Student: A lone tryptophan sits on a strand at this binding site, which also takes in a long, glycine-rich loop. The target is a SnoaL-like protein from Promicromonospora.

Target sequence: MHAGGTVQVRAESAVRVAVVELLAARVAGASPGELAPRFGAGVDLGLAGVGLLGEALAVEHIDLDTIRAEGDRAVATGTGRARVRATGVALVGEFALDVAVGPDGLINRYDVLEDRWTAAGPE

Starting minibinder: MKASDFFESEEDFEELKAKGRENLKKMSDPKKKLEYAFEFEDLLVRIMFTAKSPEEAHSRTLAFLEDMEERINQ

The two are predicted to dock like this:
């Protein structure tokens, strides 16, 4: 049934938890400074497109569609709704994240593989 | 839409991102890394809604990266 599943589940759970908690904190309004403790000192950051973690967007909602984890790494895909704080323009879109955690459970890789954001019509 | 749509080409955008990534690799403080990475993402959002040309998008992004590089060297 779950031969080796305990080990794989813990590994997948660690990176899954890291992704879920990061995004939940962002939707709850965490600042970059409040998010920083989740990242390791040597974190490999790919510079992203339109970011889910910056403050230019008020992220209102995130649905994670899939998290495909293998060991300490996962690719997470999902959809979201946000507003540009400066203009109030609503955005809906799709994203894909490449995330890894180190032995300490901290994120040591974060890259936005894809993001497509469309201005939402009048809501 | 995506940020690369506002630059001269996907290759132009990727070259700018590569410069930013190299700058980030020189930093050892994860809080500073995140702050600069997040500011870069915020700049891209502003470019998508305010830049009038791919030339302006490139210029603003390069200026940000040059300011970042100067701070790393101080």
């Amino acid at each position: 049934m779950h031969a080796g599943g305990t080990v794989q589940v813990r590994a997948e759970s660690a990176v899954r938890v890291a992704v879920v908690e990061l995004l939940a904190a962002r939707v709850a309004g965490a600042s970059p400074g409040e998010l920083a403790p989740r990242f390791g000192a040597g974190v490999d950051l790919g510079l992203a497109g339109v970011g889910l973690l910056g403050e230019a967007l008020a992220v209102e909602h995130i649905d994670l569609d899939t998290i495909r984890a293998e060991g300490d790494r996962a690719v997470a895909t999902g959809t979201g709704r946000a507003r540009v704080r400066a203009t109030g323009v609503a955005l809906v879109g799709e994203f894909a994240l490449d995330v890894a955690v180190g032995p300490d459970g901290l994120i040591n890789r974060y890259d936005v593989l894809e993001d497509r954001w469309t201005a939402a019509g009048p809501e | 839409m995506k940020a690369s749509d506002f630059f001269e080409s996907e290759e132009d955008f990727e070259e700018l991102k590569a410069k930013g990534r190299e700058n980030l690799k020189k930093m050892s403080d994860p809080k500073k890394k995140l702050e600069y990475a997040f500011e870069f993402e915020d700049l891209l959002v502003r470019i998508m809604f305010t830049a009038k040309s791919p030339e302006e998008a490139h210029s603003r992004t390069l200026a940000f990266l040059e300011d970042m590089e100067e701070r790393i060297n101080q």

How do they meet?

Tutor: Mostly through the binder's second helix, which lies along that loop, while binder Met1 forms a backbone hydrogen bond with the target's tryptophan, Trp117. Every structure here, like every gain, loss or tie, is computed rather than measured. Each candidate is compared with the running best, initially the starting design.

Student: What does K33F do in the second helix?

Tutor: Predicted affinity falls. Binder Lys33 hydrogen-bonds to the backbone of target Val43, which a phenylalanine side chain cannot do. That may explain the loss, though the candidate has no reliable pose to inspect.

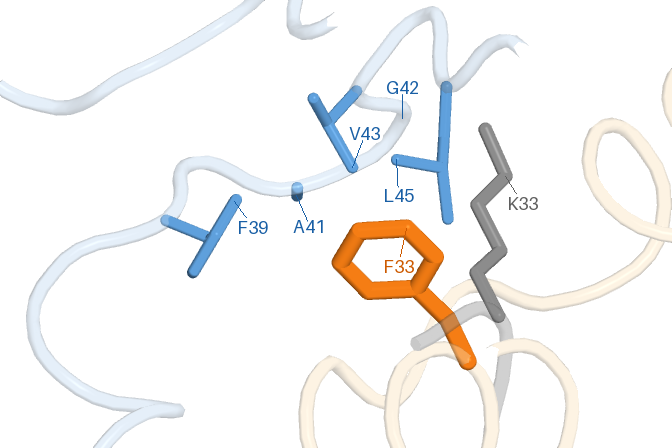
K33F near target Val43 and Leu45, with the old side chain gray, the new one orange and target residues blue. Only one of the repeated predictions is pictured each time, with dashes for its possible hydrogen bonds; some don't hold up in repeat predictions, and the text doesn't count them.

Student: And A3T, in the binder's opening loop?

Tutor: Predicted affinity holds level. Alanine only grazes target Gly49, whereas threonine rests against it and hydrogen-bonds to target Asp115 and the Val50 backbone. The added contacts bring no clear benefit, so alanine stays.

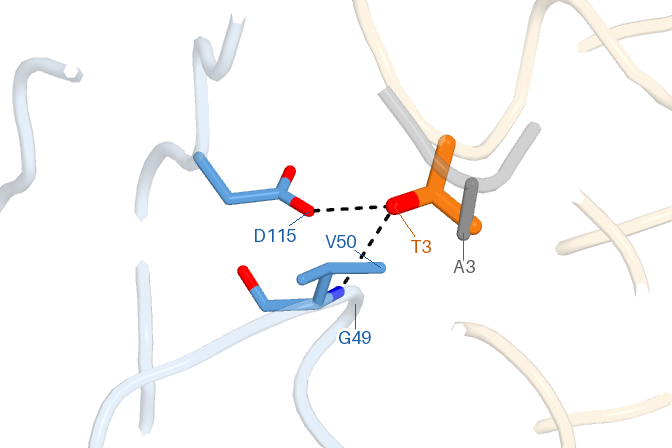
A3T with target Gly49, Val50 and Asp115.

Student: Back in the second helix, what about D42W?

Tutor: It is less likely to bind, by the model. Binder Asp42 lies against target Gly54, Glu55 and Ala56, hydrogen-bonding to the backbone of the latter two. Tryptophan yields no dependable pose, plausibly because those backbone NH groups need an acceptor such as a carboxylate.

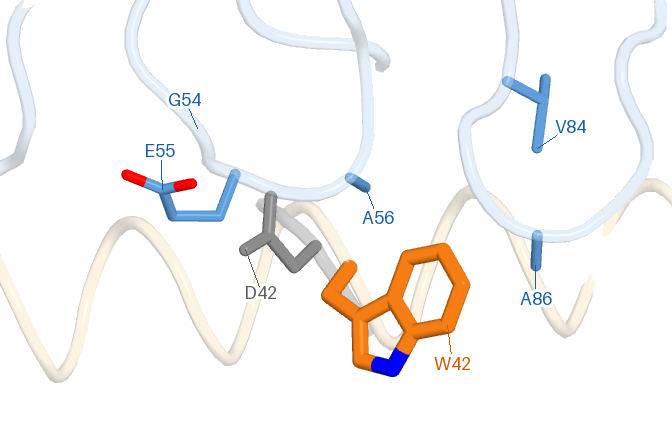
D42W beside target Gly54, Glu55 and Ala56.

Student: How does K31E fare?

Tutor: It brings a predicted gain and becomes the running best. Lysine touches target Ala36, while glutamate reaches Gly33 too, in the same target helix. Binder Ser28 gains a backbone hydrogen bond with target Gly42, and binder Leu34 trades target Leu45 for Pro32. Glutamate generally suits the start of a helix, so it may help seat this end.

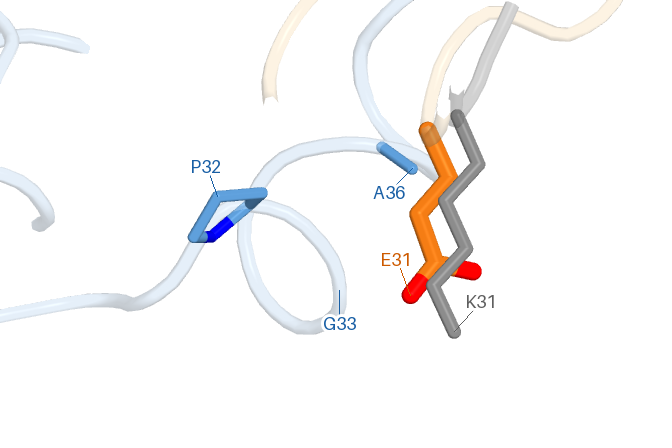
K31E with target Pro32, Gly33 and Ala36.

Student: What happens with L44I, farther along that binder helix?

Tutor: Predicted affinity rises, making K31E/L44I the running best. Both side chains lie against target Gly49, and binder Glu41 actually loses a hydrogen bond to the target's Gly51 backbone. The contacts leave this gain unexplained.

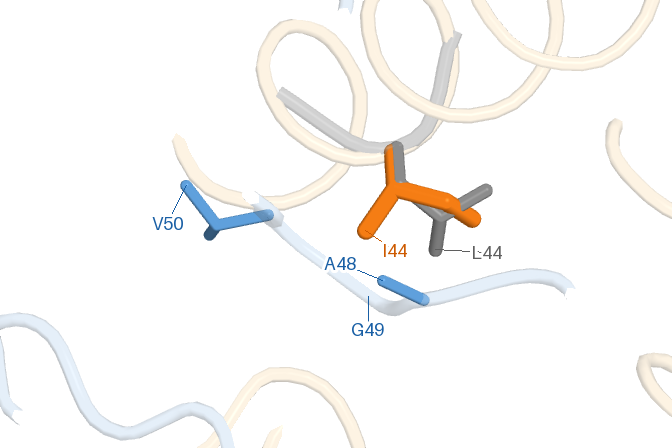
L44I beside target Ala48, Gly49 and Val50.

Student: And reversing a nearby charge with E41R?

Tutor: That is predicted to destabilize the complex. Binder Glu41 nestles among target Ala48, Val50, Gly51 and Leu53, hydrogen-bonding to the Leu53 backbone. Arginine loses that bond and some packing, and approaches target Arg26, which probably repels it.

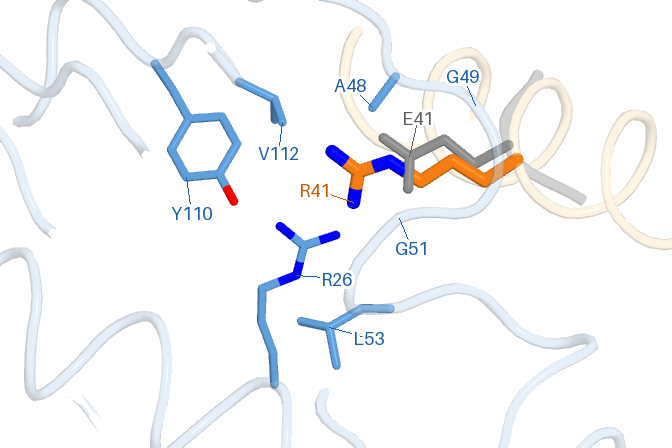
E41R with target Arg26, Ala48, Gly51 and Leu53.

Student: What does D42L give?

Tutor: A predicted loss. Leucine keeps only target Ala56 from aspartate's partners and makes none of its hydrogen bonds. The two are similarly shaped, which suggests that polarity matters here.

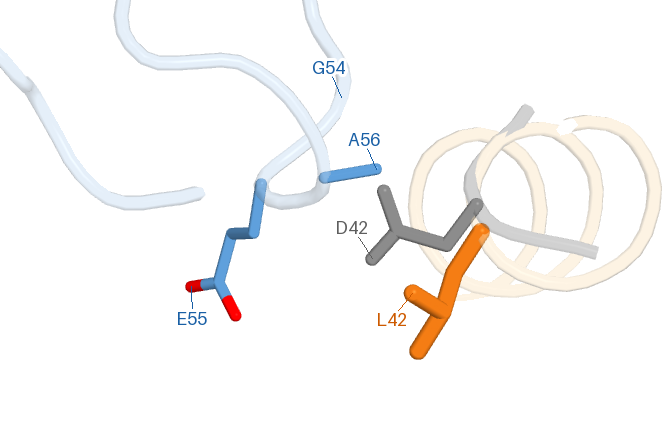
D42L near target Gly54, Glu55 and Ala56.

Student: And D42H?

Tutor: Predicted affinity falls here too. Histidine also touches only target Ala56, without the backbone bonds. Being polar is apparently not enough, and all three replacements point to a need for aspartate's compact carboxylate.

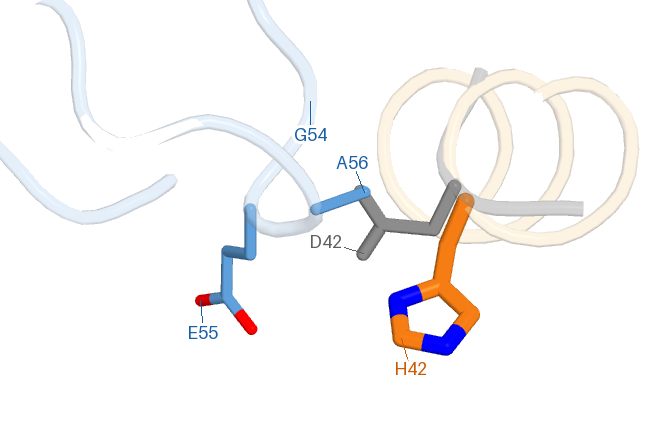
D42H near target Gly54, Glu55 and Ala56.

Student: What about P30I, near the start of the second helix?

Tutor: This candidate is far less likely to bind, by the model. Binder Pro30 sits against target Phe39 and Ala41, but the isoleucine version cannot be placed with confidence. Proline's rigid ring may shape the helix entrance as well as supply packing.

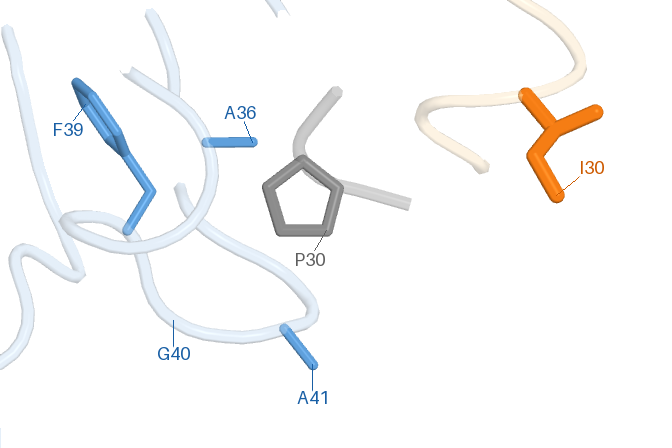
P30I laid onto the earlier design's pose, with target Phe39 and Ala41.

Student: One turn along, how does L34W do?

Tutor: It gives a large predicted loss. Binder Leu34 fits among target Pro32, Leu35, Ala36 and Phe39, a hydrophobic patch. No trustworthy pose emerges for tryptophan, which is perhaps too bulky for that space.

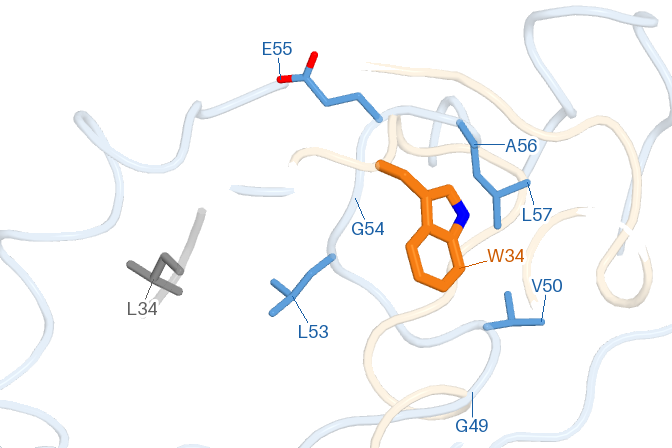
L34W laid onto the earlier design's pose, with target Val50, Leu53 and Leu57.

Student: And the substitution P30N?

Tutor: Predicted affinity falls sharply, and the binder's placement is again uncertain. Neither polar asparagine nor greasy isoleucine stands in for proline against target Phe39 and Ala41, so the ring's geometry seems to be what counts.

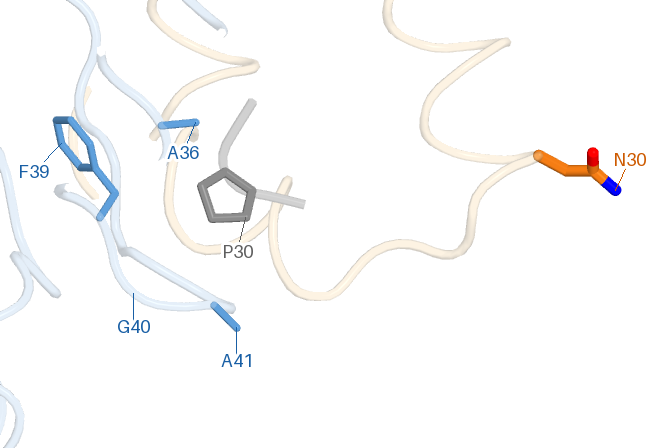
P30N overlaid on the earlier design's pose, near target Phe39 and Ala41.

Student: What comes of I44Y?

Tutor: It is predicted to destabilize the complex greatly. Tyrosine still meets target Gly49, but binder Ala3 loses its contact there, and binder Ser28 loses its bond to target Gly42. Leucine and isoleucine both fare better, so the larger ring may push the binder out of position.

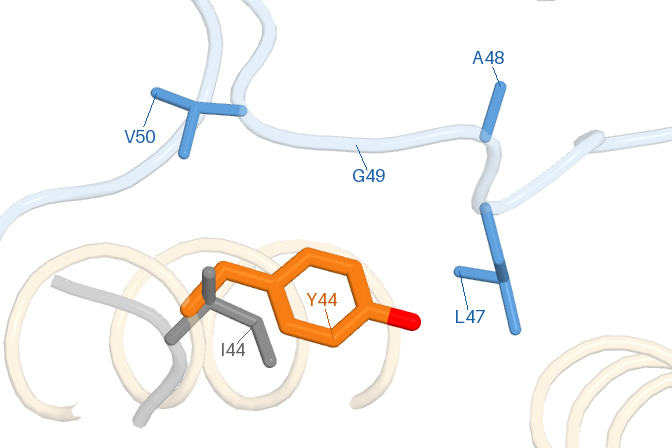
I44Y with target Leu47, Ala48, Gly49 and Val50.

Student: How about F40L, midway along the helix?

Tutor: The predicted loss is large. Leucine touches target Leu47, as phenylalanine does, yet binder Leu24, Ser28 and Leu34 lose contacts with target Leu45, Gly42 and Pro32, respectively. New packing on target Val84 and Val89 does not compensate. The broad ring may set how the whole binder sits.

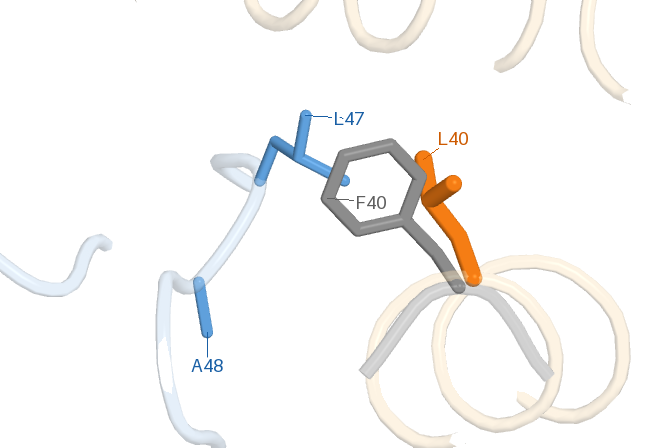
F40L beside target Leu47 and Ala48.

Student: What does E41Q change?

Tutor: Little in predicted affinity, so glutamate stays. Glutamine hydrogen-bonds to the target backbone at Val50 instead of Leu53, and touches Val50, Leu53 and Gly54. Together with the arginine result, this suggests that backbone bonding matters more than negative charge.

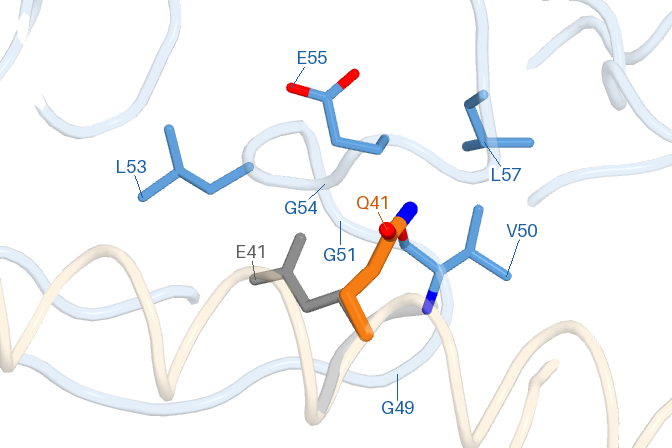
E41Q among target Val50, Leu53 and Gly54.

Student: And F38T, a turn earlier?

Tutor: It is more likely to bind, by the model, and the running best becomes K31E/F38T/L44I. Threonine keeps phenylalanine's contacts with target Pro32, Leu53 and Gly54 but gives up Leu35 and Glu55. Binder Lys17 now reaches target Leu47, and binder Ala37 reaches target Leu45, so a smaller side chain may let both helices settle against the loop.

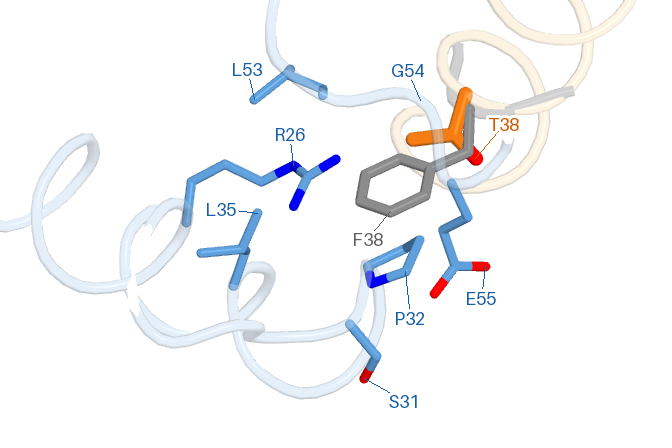
F38T with target Pro32, Leu35, Leu53 and Gly54.

Student: Where does L34Y lead?

Tutor: To a steep fall in predicted affinity. Tyrosine keeps leucine's target partners, Leu35, Ala36 and Phe39, and adds Pro32. However, the backbone bonds from binder Met1 and Ser28 to the target disappear. As with tryptophan, extra bulk probably disturbs the wider fit.

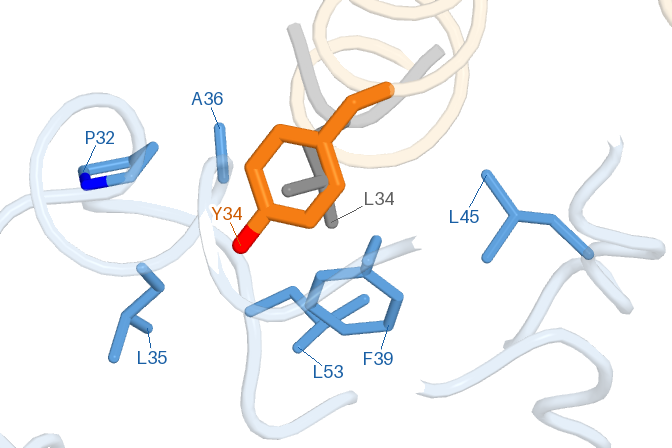
L34Y among target Pro32, Leu35, Ala36 and Phe39.

Student: What is the effect of F40D?

Tutor: Binding becomes far less likely, by the model, and no convincing pose is found. Aspartate offers a charge where phenylalanine covers hydrophobic target Leu47. Given the leucine result, this position seems to need both size and a nonpolar surface.

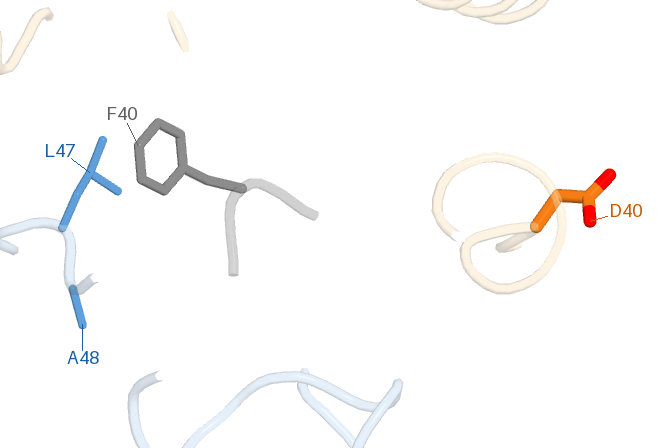
F40D laid onto the earlier design's pose, beside target Leu47 and Ala48.

Student: And A3T on the present running best?

Tutor: Predicted affinity is about the same, so it is not kept. Threonine retains alanine's contact with target Gly49 and hydrogen-bonds to both the side chain and backbone of target Asp115. Binder Met1 loses its bond to target Trp117, which may offset those additions.

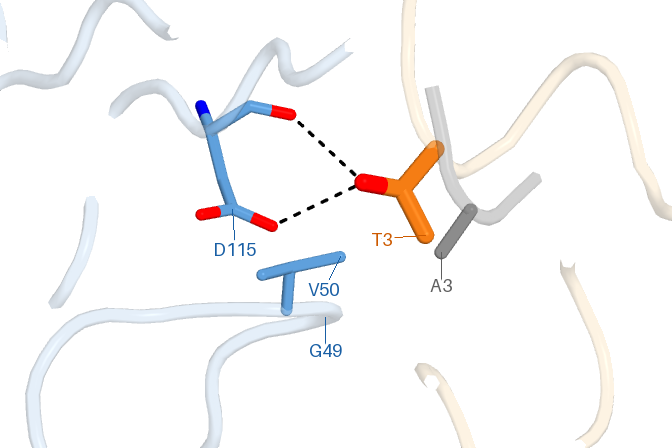
A3T beside target Gly49, Val50 and Asp115.

Student: Which design comes out best overall?

Tutor: K31E/F38T/L44I, with a large predicted gain over the start and a confidently modelled interface.

Its sequence: MKASDFFESEEDFEELKAKGRENLKKMSDPEKKLEYATEFEDLIVRIMFTAKSPEEAHSRTLAFLEDMEERINQ

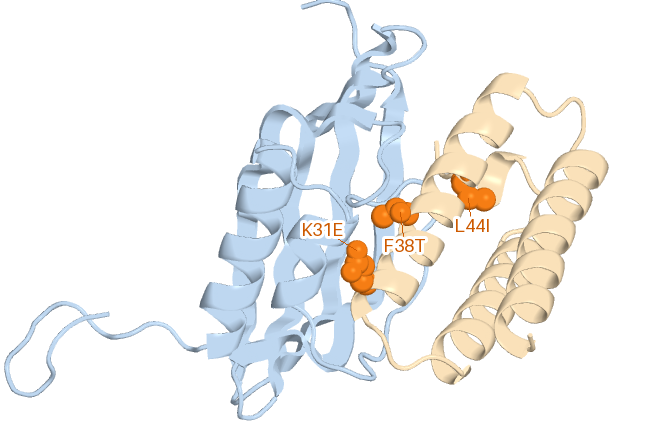
The whole final complex, with the target pale blue, the binder pale orange and the K31E/F38T/L44I side chains as orange spheres.

Student: So what does this target want from a binder?

Tutor: The predictions favor a helix that offers hydrogen bonds to the backbone of the glycine-rich loop. Binder Lys33 serves target Val43, and binder Asp42 serves target Glu55 and Ala56. Binder position 41 takes either glutamate or glutamine.

They also favor closely sized packing: binder Pro30 on target Phe39, binder Leu34 in the neighboring hydrophobic patch, binder Phe40 over target Leu47, and binder Ile44 against target Gly49. Glutamate is preferred to lysine at binder position 31, and small threonine to phenylalanine at 38.

On the binder, they argue against aromatic bulk at 33, 34 or 44, arginine at 41, shrinking Phe40, and replacing Pro30 or Asp42. Extra local contacts do not ensure a predicted gain, so judge each substitution by how the whole interface responds.